# Side-chain substitutions in a minibinder against a diguanylate cyclase

The binder covered a surface of helices and adjoining loops on a diguanylate cyclase from Alteromonadales, whose sequence here may be one domain of the protein. The binder itself had 63 residues and made its contacts through two helices. All structures and outcomes were a prediction model's reading of the interface, and none was measured in a laboratory.

Target: MMPKSSNLLQTEESAYLNRVFTDIDQTLMLVGTSQSTQNLSVTFEKTFNVVTASNTQDIFKALGSENIDLILVDTAGDNELWIESLRYIRSSSLLNLIPVIVLSEKNSVYEQLTALELGALDCLLKPVNPFLLTAKISNYMKLMKNVRELELVSSTDGLTGLANKMQLDTTLLSEWHRMRRSKRPLCALMIDVDHFKLFNDAYGHLEGDECLKSVAEVIKHVTGRDSDFAARFGGEEFVILLPCTEKSGAEKIAQTLLTKIVALKIPSASKQHKFLSVSIGVSSCQPHDIDAQGIEPSWLLEEADKNMYKAKQNGRNQYCL

Starting design: MTREELQRAYIAEYKALQRGHRREIRRLVDQGAPYEAFEEAKEYFNQLNFEATQRFDRALAAL

Predicted complex (target, then binder):
């Protein structure tokens, strides 16, 4: 064992951290129940304001008492705590931008995949060097300080002004749980512009962009209730979420969209249709019933997507449910 | 207002809503409130932020 050279290395690392990562007014929440969590806390306290949490009450106390800049989760011991905590944070539109890093046990692919699927910024495999981890956390805090403001102002799609996919994902989770509690139905529409690639090939991308803007304006008009939600999912795809809406109400909105988009009289690039049209998939559920069956909120969009594909195969310019 | 001025105003409102949510969490902790109260607070502030985002999006569209 070489204790003198190990001690010298730790002294050099500490001095380096002090030179590069000077006195930082950054707050780190450290979540965990193990001895390794306590050991990390001692190291981190030299650089950050550290708030520790070992249960749900501790987490809420920290969230209410501090402006948290980053959450570090040590998954050793009680894995359920970090899952519930991540879900609460990610389902809050005001907390979901707090970066979360997960320290996973060696060779735990399931923990790493679960953490990333729940929206953790990074998942690091133990064992970790505490000084290197301190430097990584400082770098993430610095980088994310400005990125959080950019994410706020980029919650909408720049072309259409509808919500973007990130905001859709957040809103779906929020509305699913709200409808589950109130025992109300939730519907989704998946909307795709028919032959859009062919349209761009024929008329150019600037005309394609104007086409998407026109479709988005119809969507905004049809979704006039404060509770309705509309987003651009990607490329030429749009999503509508309809809380407190029965299947028949969603069908009426789908039919109105089909009619109003054709009424724009935008020339189709397809010989099969005179005017630009969309294909729509509709899905409907009662979240309080379906959640009890273990079905996740993502099912709603997946079913709408399947039905949209069916509408395309049935000849386009229609909806399917 | 310019786009930049609208963005700064929205960021300020977002931060004010964050402080409001944090204060409500603190109040609920001090009262020993059940977990459901924290969920209700989250949903209330989610709605307020959704409305703020809608006003911001409308203001941007009007430029």
């Amino acid at each position: 064992m070489m204790p003198k050279s190990s001690n010298l290395l730790q002294t050099e690392e500490s001095a380096y951290l002090n030179r590069v990562f000077t006195d930082i007014d950054q707050t780190l929440m450290l979540v965990g129940t193990s001895q390794s969590t306590q050991n990390l806390s001692v190291t981190f306290e030299k650089t950050f304001n550290v708030v520790t949490a070992s249960n749900t009450q501790d987490i809420f106390k920290a969230l209410g008492s501090e402006n948290i800049d980053l959450i570090l989760v040590d998954t050793a011991g009680d894995n359920e705590l970090w899952i519930e905590s991540l879900r609460y944070i990610r389902s809050s539109s005001l907390l979901n931008l707090i970066p979360v890093i997960v320290l996973s046990e060696k060779n735990s692919v399931y923990e790493q995949l679960t953490a990333l699927e729940l929206g953790a910024l990074d998942c690091l495999l133990k064992p970790v060097n505490p000084f290197l981890l301190t430097a990584k956390i400082s770098n993430y805090m610095k980088l994310m300080k400005n990125v959080r403001e950019l994410e706020l102002v980029s919650s909408t799609d720049g072309l259409t002004g509808l919500a973007n996919k990130m905001q859709l994902d957040t809103t779906l989770l929020s509305e699913w749980h709200r409808m589950r509690r109130s025992k109300r139905p939730l519907c989704a529409l998946m909307i795709d512009v028919d032959h859009f690639k062919l349209f761009n090939d024929a008329y150019g991308h600037l005309e394609g962009d104007e086409c998407l803007k026109s479709v988005a304006e119809v969507i905004k008009h049809v979704t006039g209730r404060d509770s309705d939600f509309a987003a651009r999912f990607g490329g030429e795809e749009f999503v509508i979420l309809l809380p407190c809406t029965e299947k028949s109400g969603a069908e009426k909105i789908a039919q109105t969209l089909l009619t109003k988009i054709v009424a724009l009289k935008i020339p189709s690039a397809s010989k099969q249709h005179k005017f630009l049209s969309v294909s729509i998939g509709v899905s409907s559920c009662q979240p309080h019933d379906i959640d009890a069956q273990g079905i996740e909120p993502s099912w709603l969009l997946e079913e709408a997507d399947k039905n949209m594909y069916k509408a395309k195969q049935n000849g386009r310019n229609q909806y399917c449910l | 207002m310019t786009r930049e001025e609208l963005q700064r105003a929205y960021i300020a409102e977002y931060k004010a809503l964050q402080r409001g949510h944090r204060r409500e969490i603190r109040r609920l902790v001090d009262q020993g409130a059940p977990y459901e109260a924290f969920e209700e607070a989250k949903e209330y502030f989610n709605q307020l932020n959704f409305e703020a985002t809608q006003r911001f999006d409308r203001a941007l569209a009007a430029l």

Each design was made from, and compared with, the best design so far. All substitutions were in the binder.

## Arg22→Asn

Arg22, in helix 1, lay against target Leu63, Gly64 and Asn67. With Asn there, predicted affinity decreased. Asn22 only grazed that region and the binder shifted, although its Asp57 gained a hydrogen bond to target Ser155. The shorter side chain probably lacked the necessary reach.

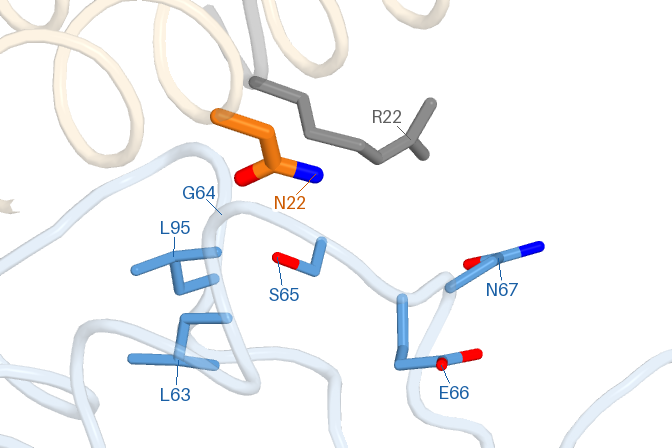
Arg22→Asn near target Leu63, Gly64 and Asn67, with the old side chain gray, the new one orange and target residues blue. Throughout, dashed lines are the polar contacts of just the one model drawn; the text goes by what most predictions agree on, which may be fewer bonds.

## Tyr14→Phe/Arg26→Lys/Phe38→Ala

In helix 1, Tyr14 hydrogen-bonded to the backbone of target Ser93, and Arg26 to that of Gly64. Phe38, in helix 2, touched target Phe60 and Tyr88. The design ranked lower. Both hydrogen bonds disappeared, Ala38 no longer reached Phe60, and the binder moved. Any of these losses could have contributed.

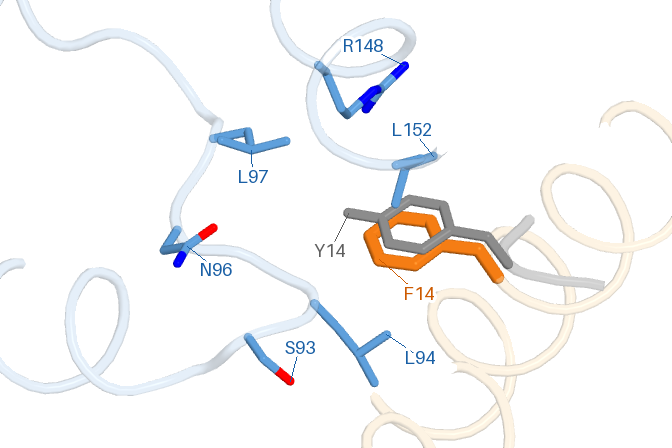
Tyr14→Phe beside target Ser93, Leu94 and Leu152.

## Glu39→Leu/Phe45→Met/Arg58→Val

Along helix 2, Glu39 brushed target Tyr88, Phe45 rested against target Leu94, and Arg58 had no consistent partner. This design was far less likely to bind, by the model, which could not place it reliably. Losing the rigid ring beside Leu94 was one possible cause.

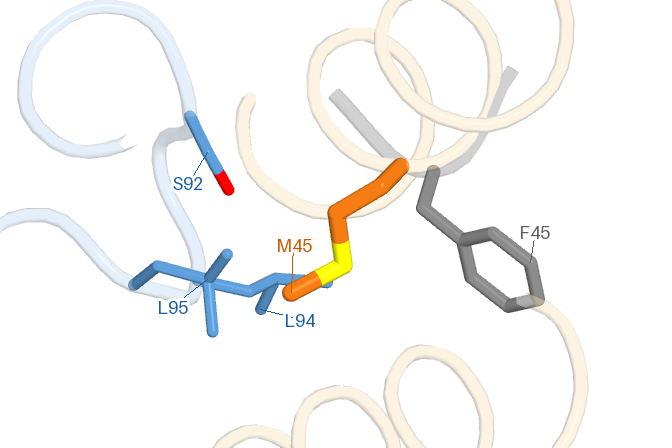
Phe45→Met near target Leu94 and Leu95, with the variant overlaid on the earlier pose.

## Ile25→Asn/Lys42→Arg/Phe50→Tyr

Ile25 sat against target Phe60, Leu63 and Gly64. Lys42 lay along target Tyr88, Ser91 and Ser92, hydrogen-bonding to Ser91, while Phe50 made no lasting contact. Predicted affinity fell sharply, and no dependable binding mode emerged. A polar Asn plausibly suited the nonpolar patch poorly, though it was not tested alone.

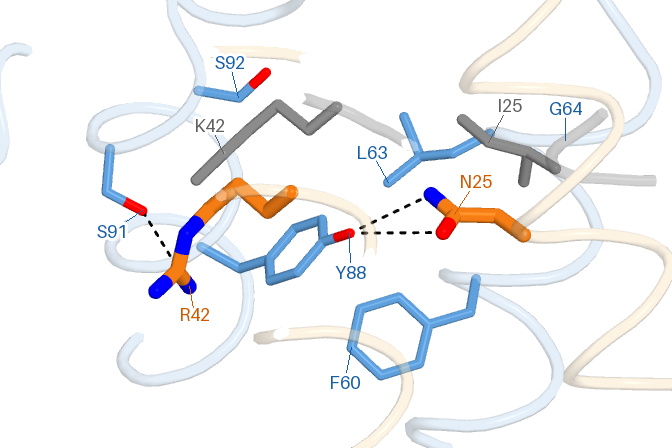
Lys42→Arg and Ile25→Asn with target Phe60, Leu63, Tyr88 and Ser91.

## Gln18→Leu/Arg22→Leu/Tyr35→Trp

Gln18 hydrogen-bonded to the backbone of target Leu94, Arg22 covered the region around target Gly64, and Tyr35 touched target Phe60. The substitutions were predicted to destabilize the complex severely, leaving its geometry uncertain. Leucine could supply neither Gln18's hydrogen bond nor Arg22's length, and either deficit may have mattered.

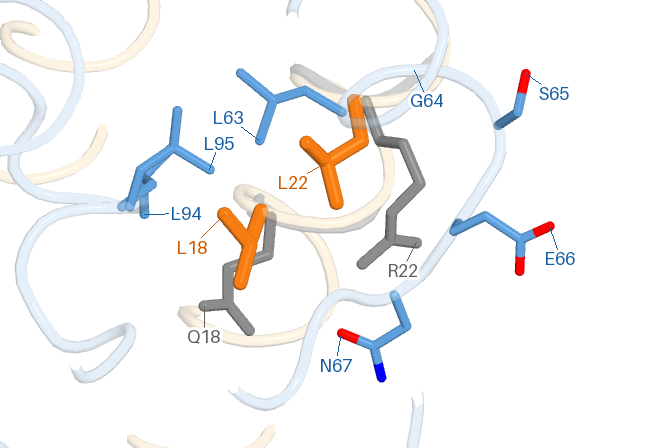
Arg22→Leu and Gln18→Leu near target Gly64, Asn67 and Leu94, superimposed on the earlier pose.

## Phe38→Trp

The ring of Phe38 contacted target Phe60 and Tyr88, and its backbone hydrogen-bonded to Tyr88. The Trp design ranked lower. It kept the hydrogen bond and the Phe60 contact but stopped packing against Tyr88. Binder Ile25 also lost target Leu63, and binder Tyr35 lost Phe60, suggesting that the bulkier ring disturbed its neighbors.

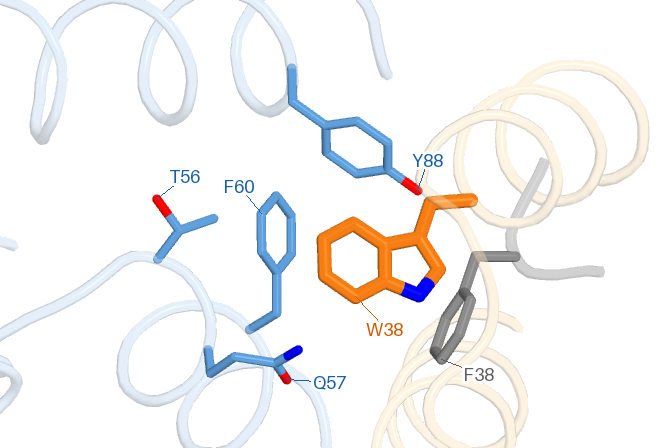
Phe38→Trp with target Phe60 and Tyr88.

## Gln18→Leu/Asp57→Glu/Arg58→Val

Of these residues, only Gln18 engaged the target steadily, at Leu94. The model judged the design much less likely to bind and found no trustworthy placement. Loss of Gln18's hydrogen bond was a natural suspect, but Val58, also present in an earlier low-ranking design, might have weakened helix 2.

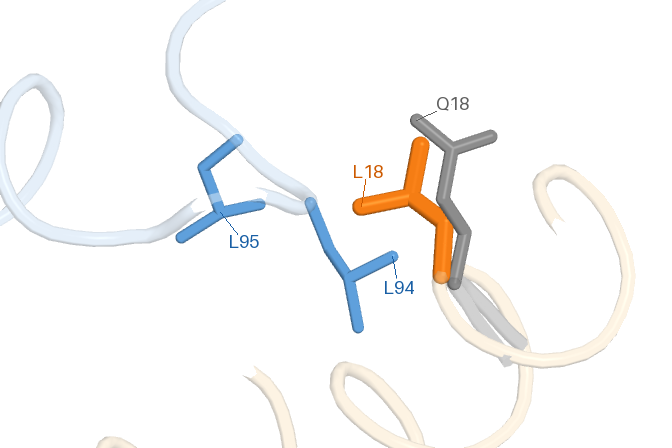
Gln18→Leu beside target Leu94 and Leu95, shown on the earlier pose.

## Tyr10→Phe/Asn49→Tyr/Asp57→Leu

Tyr10 touched target Leu152, Asn49 hydrogen-bonded to target Ser93 and touched Leu94, and Asp57 had no regular partner. The design ranked far lower. Its position on the target was unresolved, so the contacts did not explain which substitution was responsible.

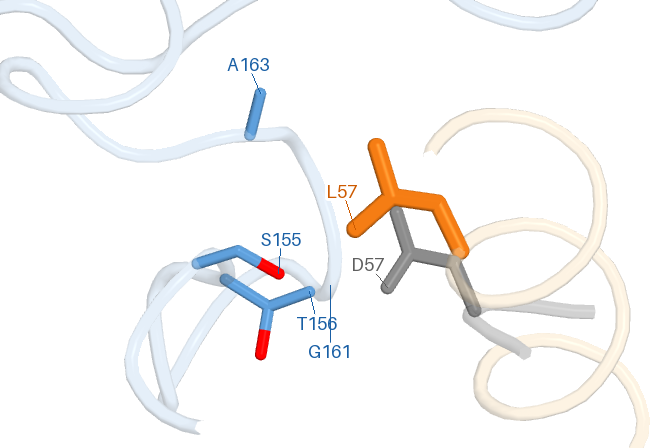
Asp57→Leu near target Ser155 and Thr156.

## His21→Val/Phe38→Leu/Phe50→Gly

His21 leaned on target Leu95, Phe38 met target Phe60 and Tyr88, and Phe50 had no stable contact. A large decrease in predicted affinity followed, with no credible docked structure. Every substitution removed a ring, and glycine tends to loosen helices, so both packing and fold may have suffered.

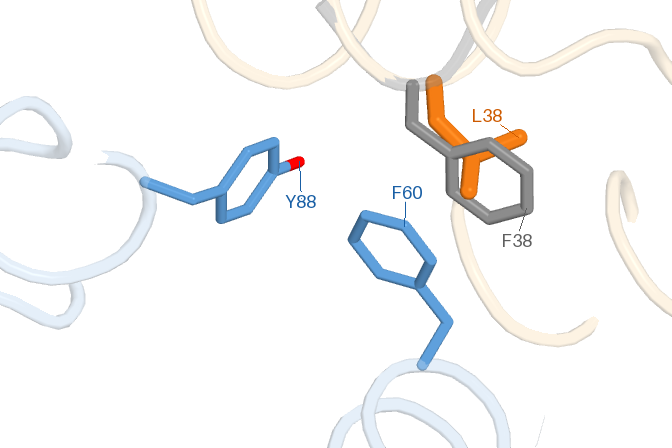
Phe38→Leu with target Phe60 and Tyr88, the variant being placed on the earlier pose.

## Ile11→Lys/His21→Arg/Arg22→Lys

These helix 1 residues touched target Val153, Leu95 and the Gly64 region, respectively. By the model, binding became far less likely, and the arrangement of the chains was uncertain. Putting charged groups at positions 11 and 21, opposite nonpolar target side chains, may have been costly.

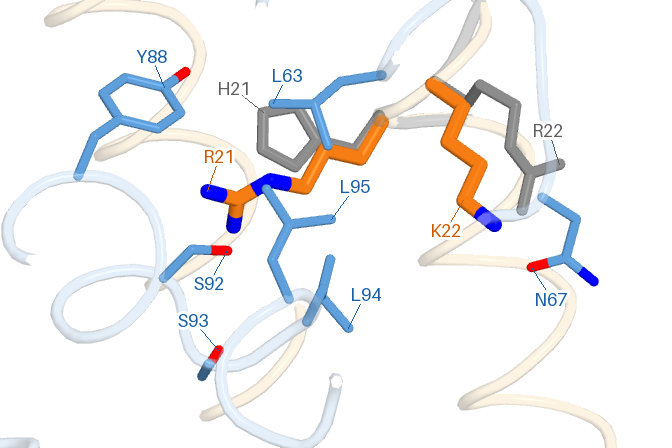
Arg22→Lys and His21→Arg near target Leu63, Asn67 and Leu95, overlaid on the earlier pose.

## Asn46→Glu

Asn46 hydrogen-bonded to the backbone of target Ser91 and Ser93, and to the Ser93 side chain. The substitution was predicted to destabilize the complex. Glu46 kept the bonds to Ser93 but not to Ser91, the binder shifted, and its Lys42 stopped packing against Ser91. Glutamate is longer and cannot donate a side-chain hydrogen bond, which probably made it a poorer match for this loop.

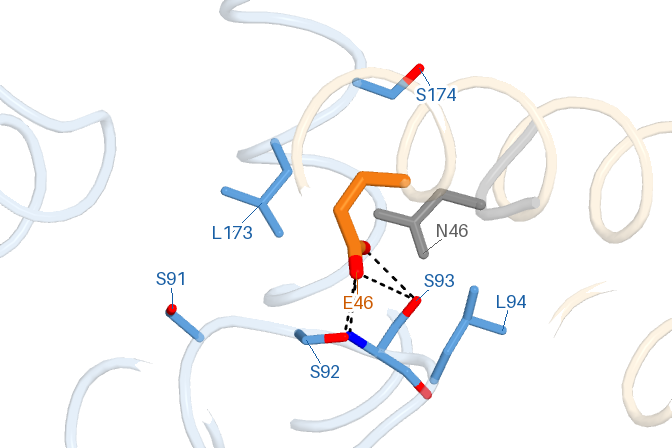
Asn46→Glu beside target Ser91, Ser92 and Ser93.

## Asn49→His

Asn49 hydrogen-bonded to target Ser93 and touched Leu94. Predicted affinity increased, and this became the best design so far. His49 kept those interactions and also pressed against Ser93, suggesting that a ring covered the loop better. As the binder shifted, its Tyr35 reached target Tyr88 and its Tyr14 lost the hydrogen bond to Ser93.

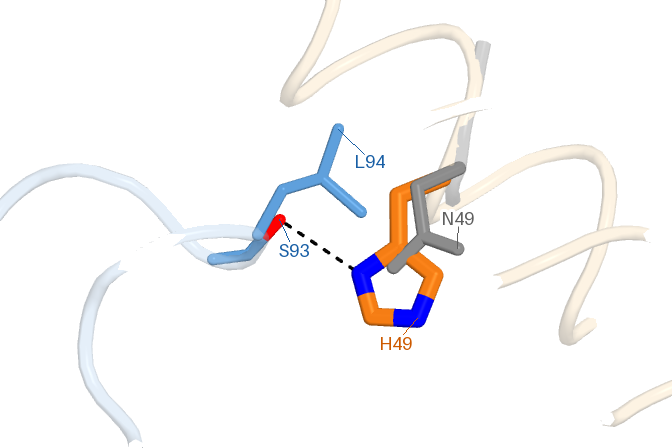
Asn49→His with target Ser93 and Leu94, the old binder being overlaid on the new pose.

## Tyr35→Phe/Thr53→Lys/Phe56→Tyr

In the His49 design, Tyr35 contacted target Phe60 and Tyr88, whereas Thr53 and Phe56 had no steady partners. The combination was predicted to stabilize the complex and was carried forward. Phe35 retained its contacts. Lys53 hydrogen-bonded to target Ser155, Gln167 and the Ser154 backbone, while Tyr56 rested on target Val153 and bonded to its backbone. A longer reach and an added hydroxyl probably extended the interface, although neither was tested separately.

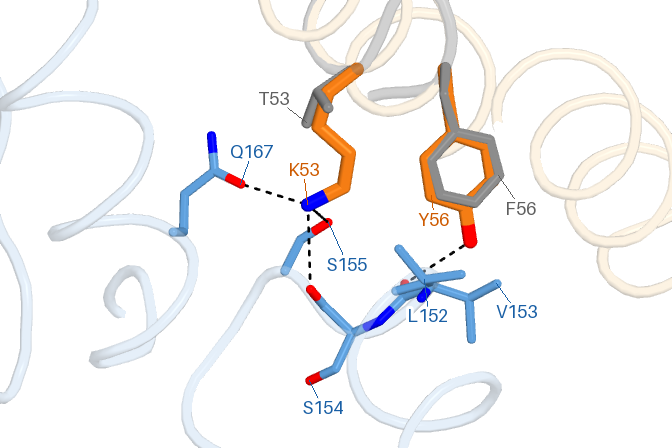
Thr53→Lys and Phe56→Tyr near target Val153, Ser154, Ser155 and Gln167, with the old binder superimposed on the new pose.

## Pro34→Ser/Phe50→Leu/Ala62→Arg

Phe50 by now lay against target Thr170, Thr171 and Ser174. Pro34, in the binder's loop, and Ala62, near its end, had no consistent contacts. Predicted affinity was essentially unchanged, and the substitutions were not kept. Ser34 and Arg62 found no steady partners, and Leu50 touched target Thr170 and Leu173. Hydrogen bonds from binder Lys53 to target Ser154 and from binder Asp57 to target Ser155 were lost, apparently at little net cost.

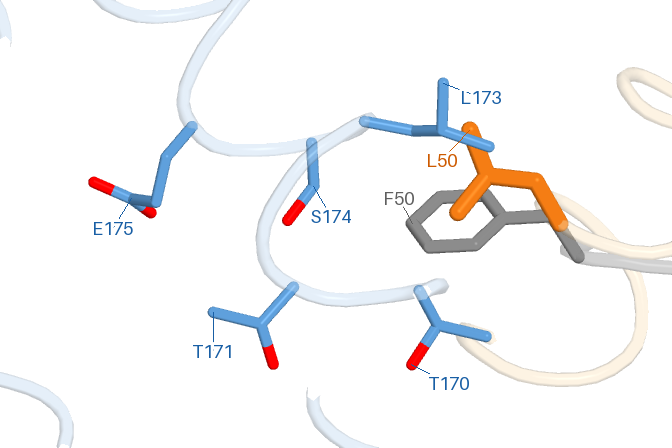
Phe50→Leu beside target Thr170, Leu173 and Ser174.

## His21→Phe/His49→Tyr/Phe50→Leu

At this stage His21 only skimmed target Tyr88, Ser92, Leu94 and Leu95. His49 hydrogen-bonded to target Ser93, and Phe50 touched target Thr170, Thr171 and Ser174. The design was more likely to bind, by the model, and became the best design so far.

Phe21 settled against Tyr88, Leu94 and Leu95. Tyr49 covered Ser93 and Leu94 without the hydrogen bond, Leu50 kept only Ser174, and the bonds to target Ser154 and Ser155 from binder Lys53 and Asp57 were again lost. Fuller nonpolar packing by Phe21 was a plausible explanation, but was not isolated. Tyr49 had also appeared in a design that ranked far lower, so its accompanying residues evidently mattered.

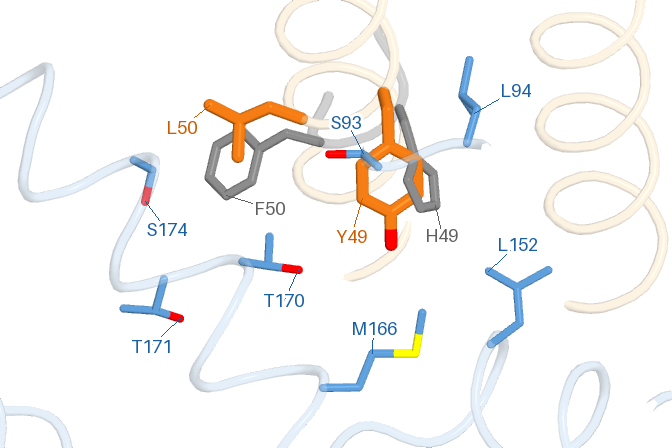
His49→Tyr and Phe50→Leu with target Ser93, Leu94, Thr170 and Ser174.

## Phe38→Met

Phe38 still contacted target Phe60 and Tyr88. With Met in its place, the design ranked far lower and was not kept. The model no longer settled on a reliable complex. Since designs carrying Ala, Leu or Trp here had also ranked lower, the site probably preferred the particular size and flat shape of a phenyl ring.

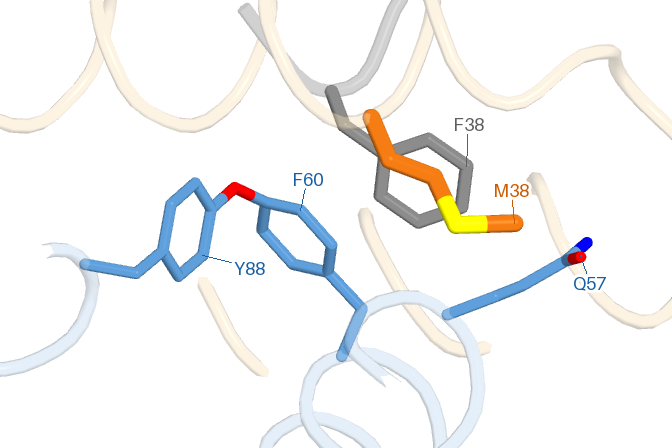
Phe38→Met with target Phe60 and Tyr88.

## The resulting design and the target's preferences

The best design overall carried His21→Phe/Tyr35→Phe/Asn49→Tyr/Phe50→Leu/Thr53→Lys/Phe56→Tyr. It ranked far higher than the starting design, and its interface was predicted with confidence.

Final design: MTREELQRAYIAEYKALQRGFRREIRRLVDQGAPFEAFEEAKEYFNQLYLEAKQRYDRALAAL

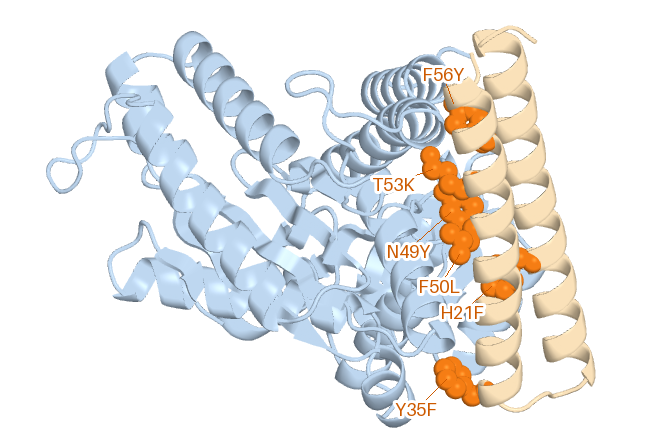
The whole final complex, with the target pale blue, the binder pale orange and side chains that differ from the start as orange spheres.

The predictions favored nonpolar coverage of target Phe60, Tyr88, Leu94 and Leu95. Binder Phe38 had the firmest support, with Phe21, Ile25, Phe35 and Phe45 completing the patch. Along the target's Ser91–Leu94 loop, they favored Asn at binder position 46 and a ring at 49, alongside the retained hydrogen bonds of Gln18 and Lys42. The long Arg22 suited the region around target Gly64.

Toward target Val153 and Gln167, the favored designs offered hydrogen-bonding side chains with reach, binder Tyr56 and Lys53, while position 50 accepted Phe or Leu. Binder Lys15 retained a salt bridge to target Glu149, though its value was untested.

The predictions argued most directly against replacing binder Phe38, shortening Arg22 to Asn, or putting Glu at position 46. On weaker evidence from combined substitutions, they also disfavored Leu at 18 and charged or strongly polar side chains at 11, 21 and 25, which faced nonpolar parts of the target.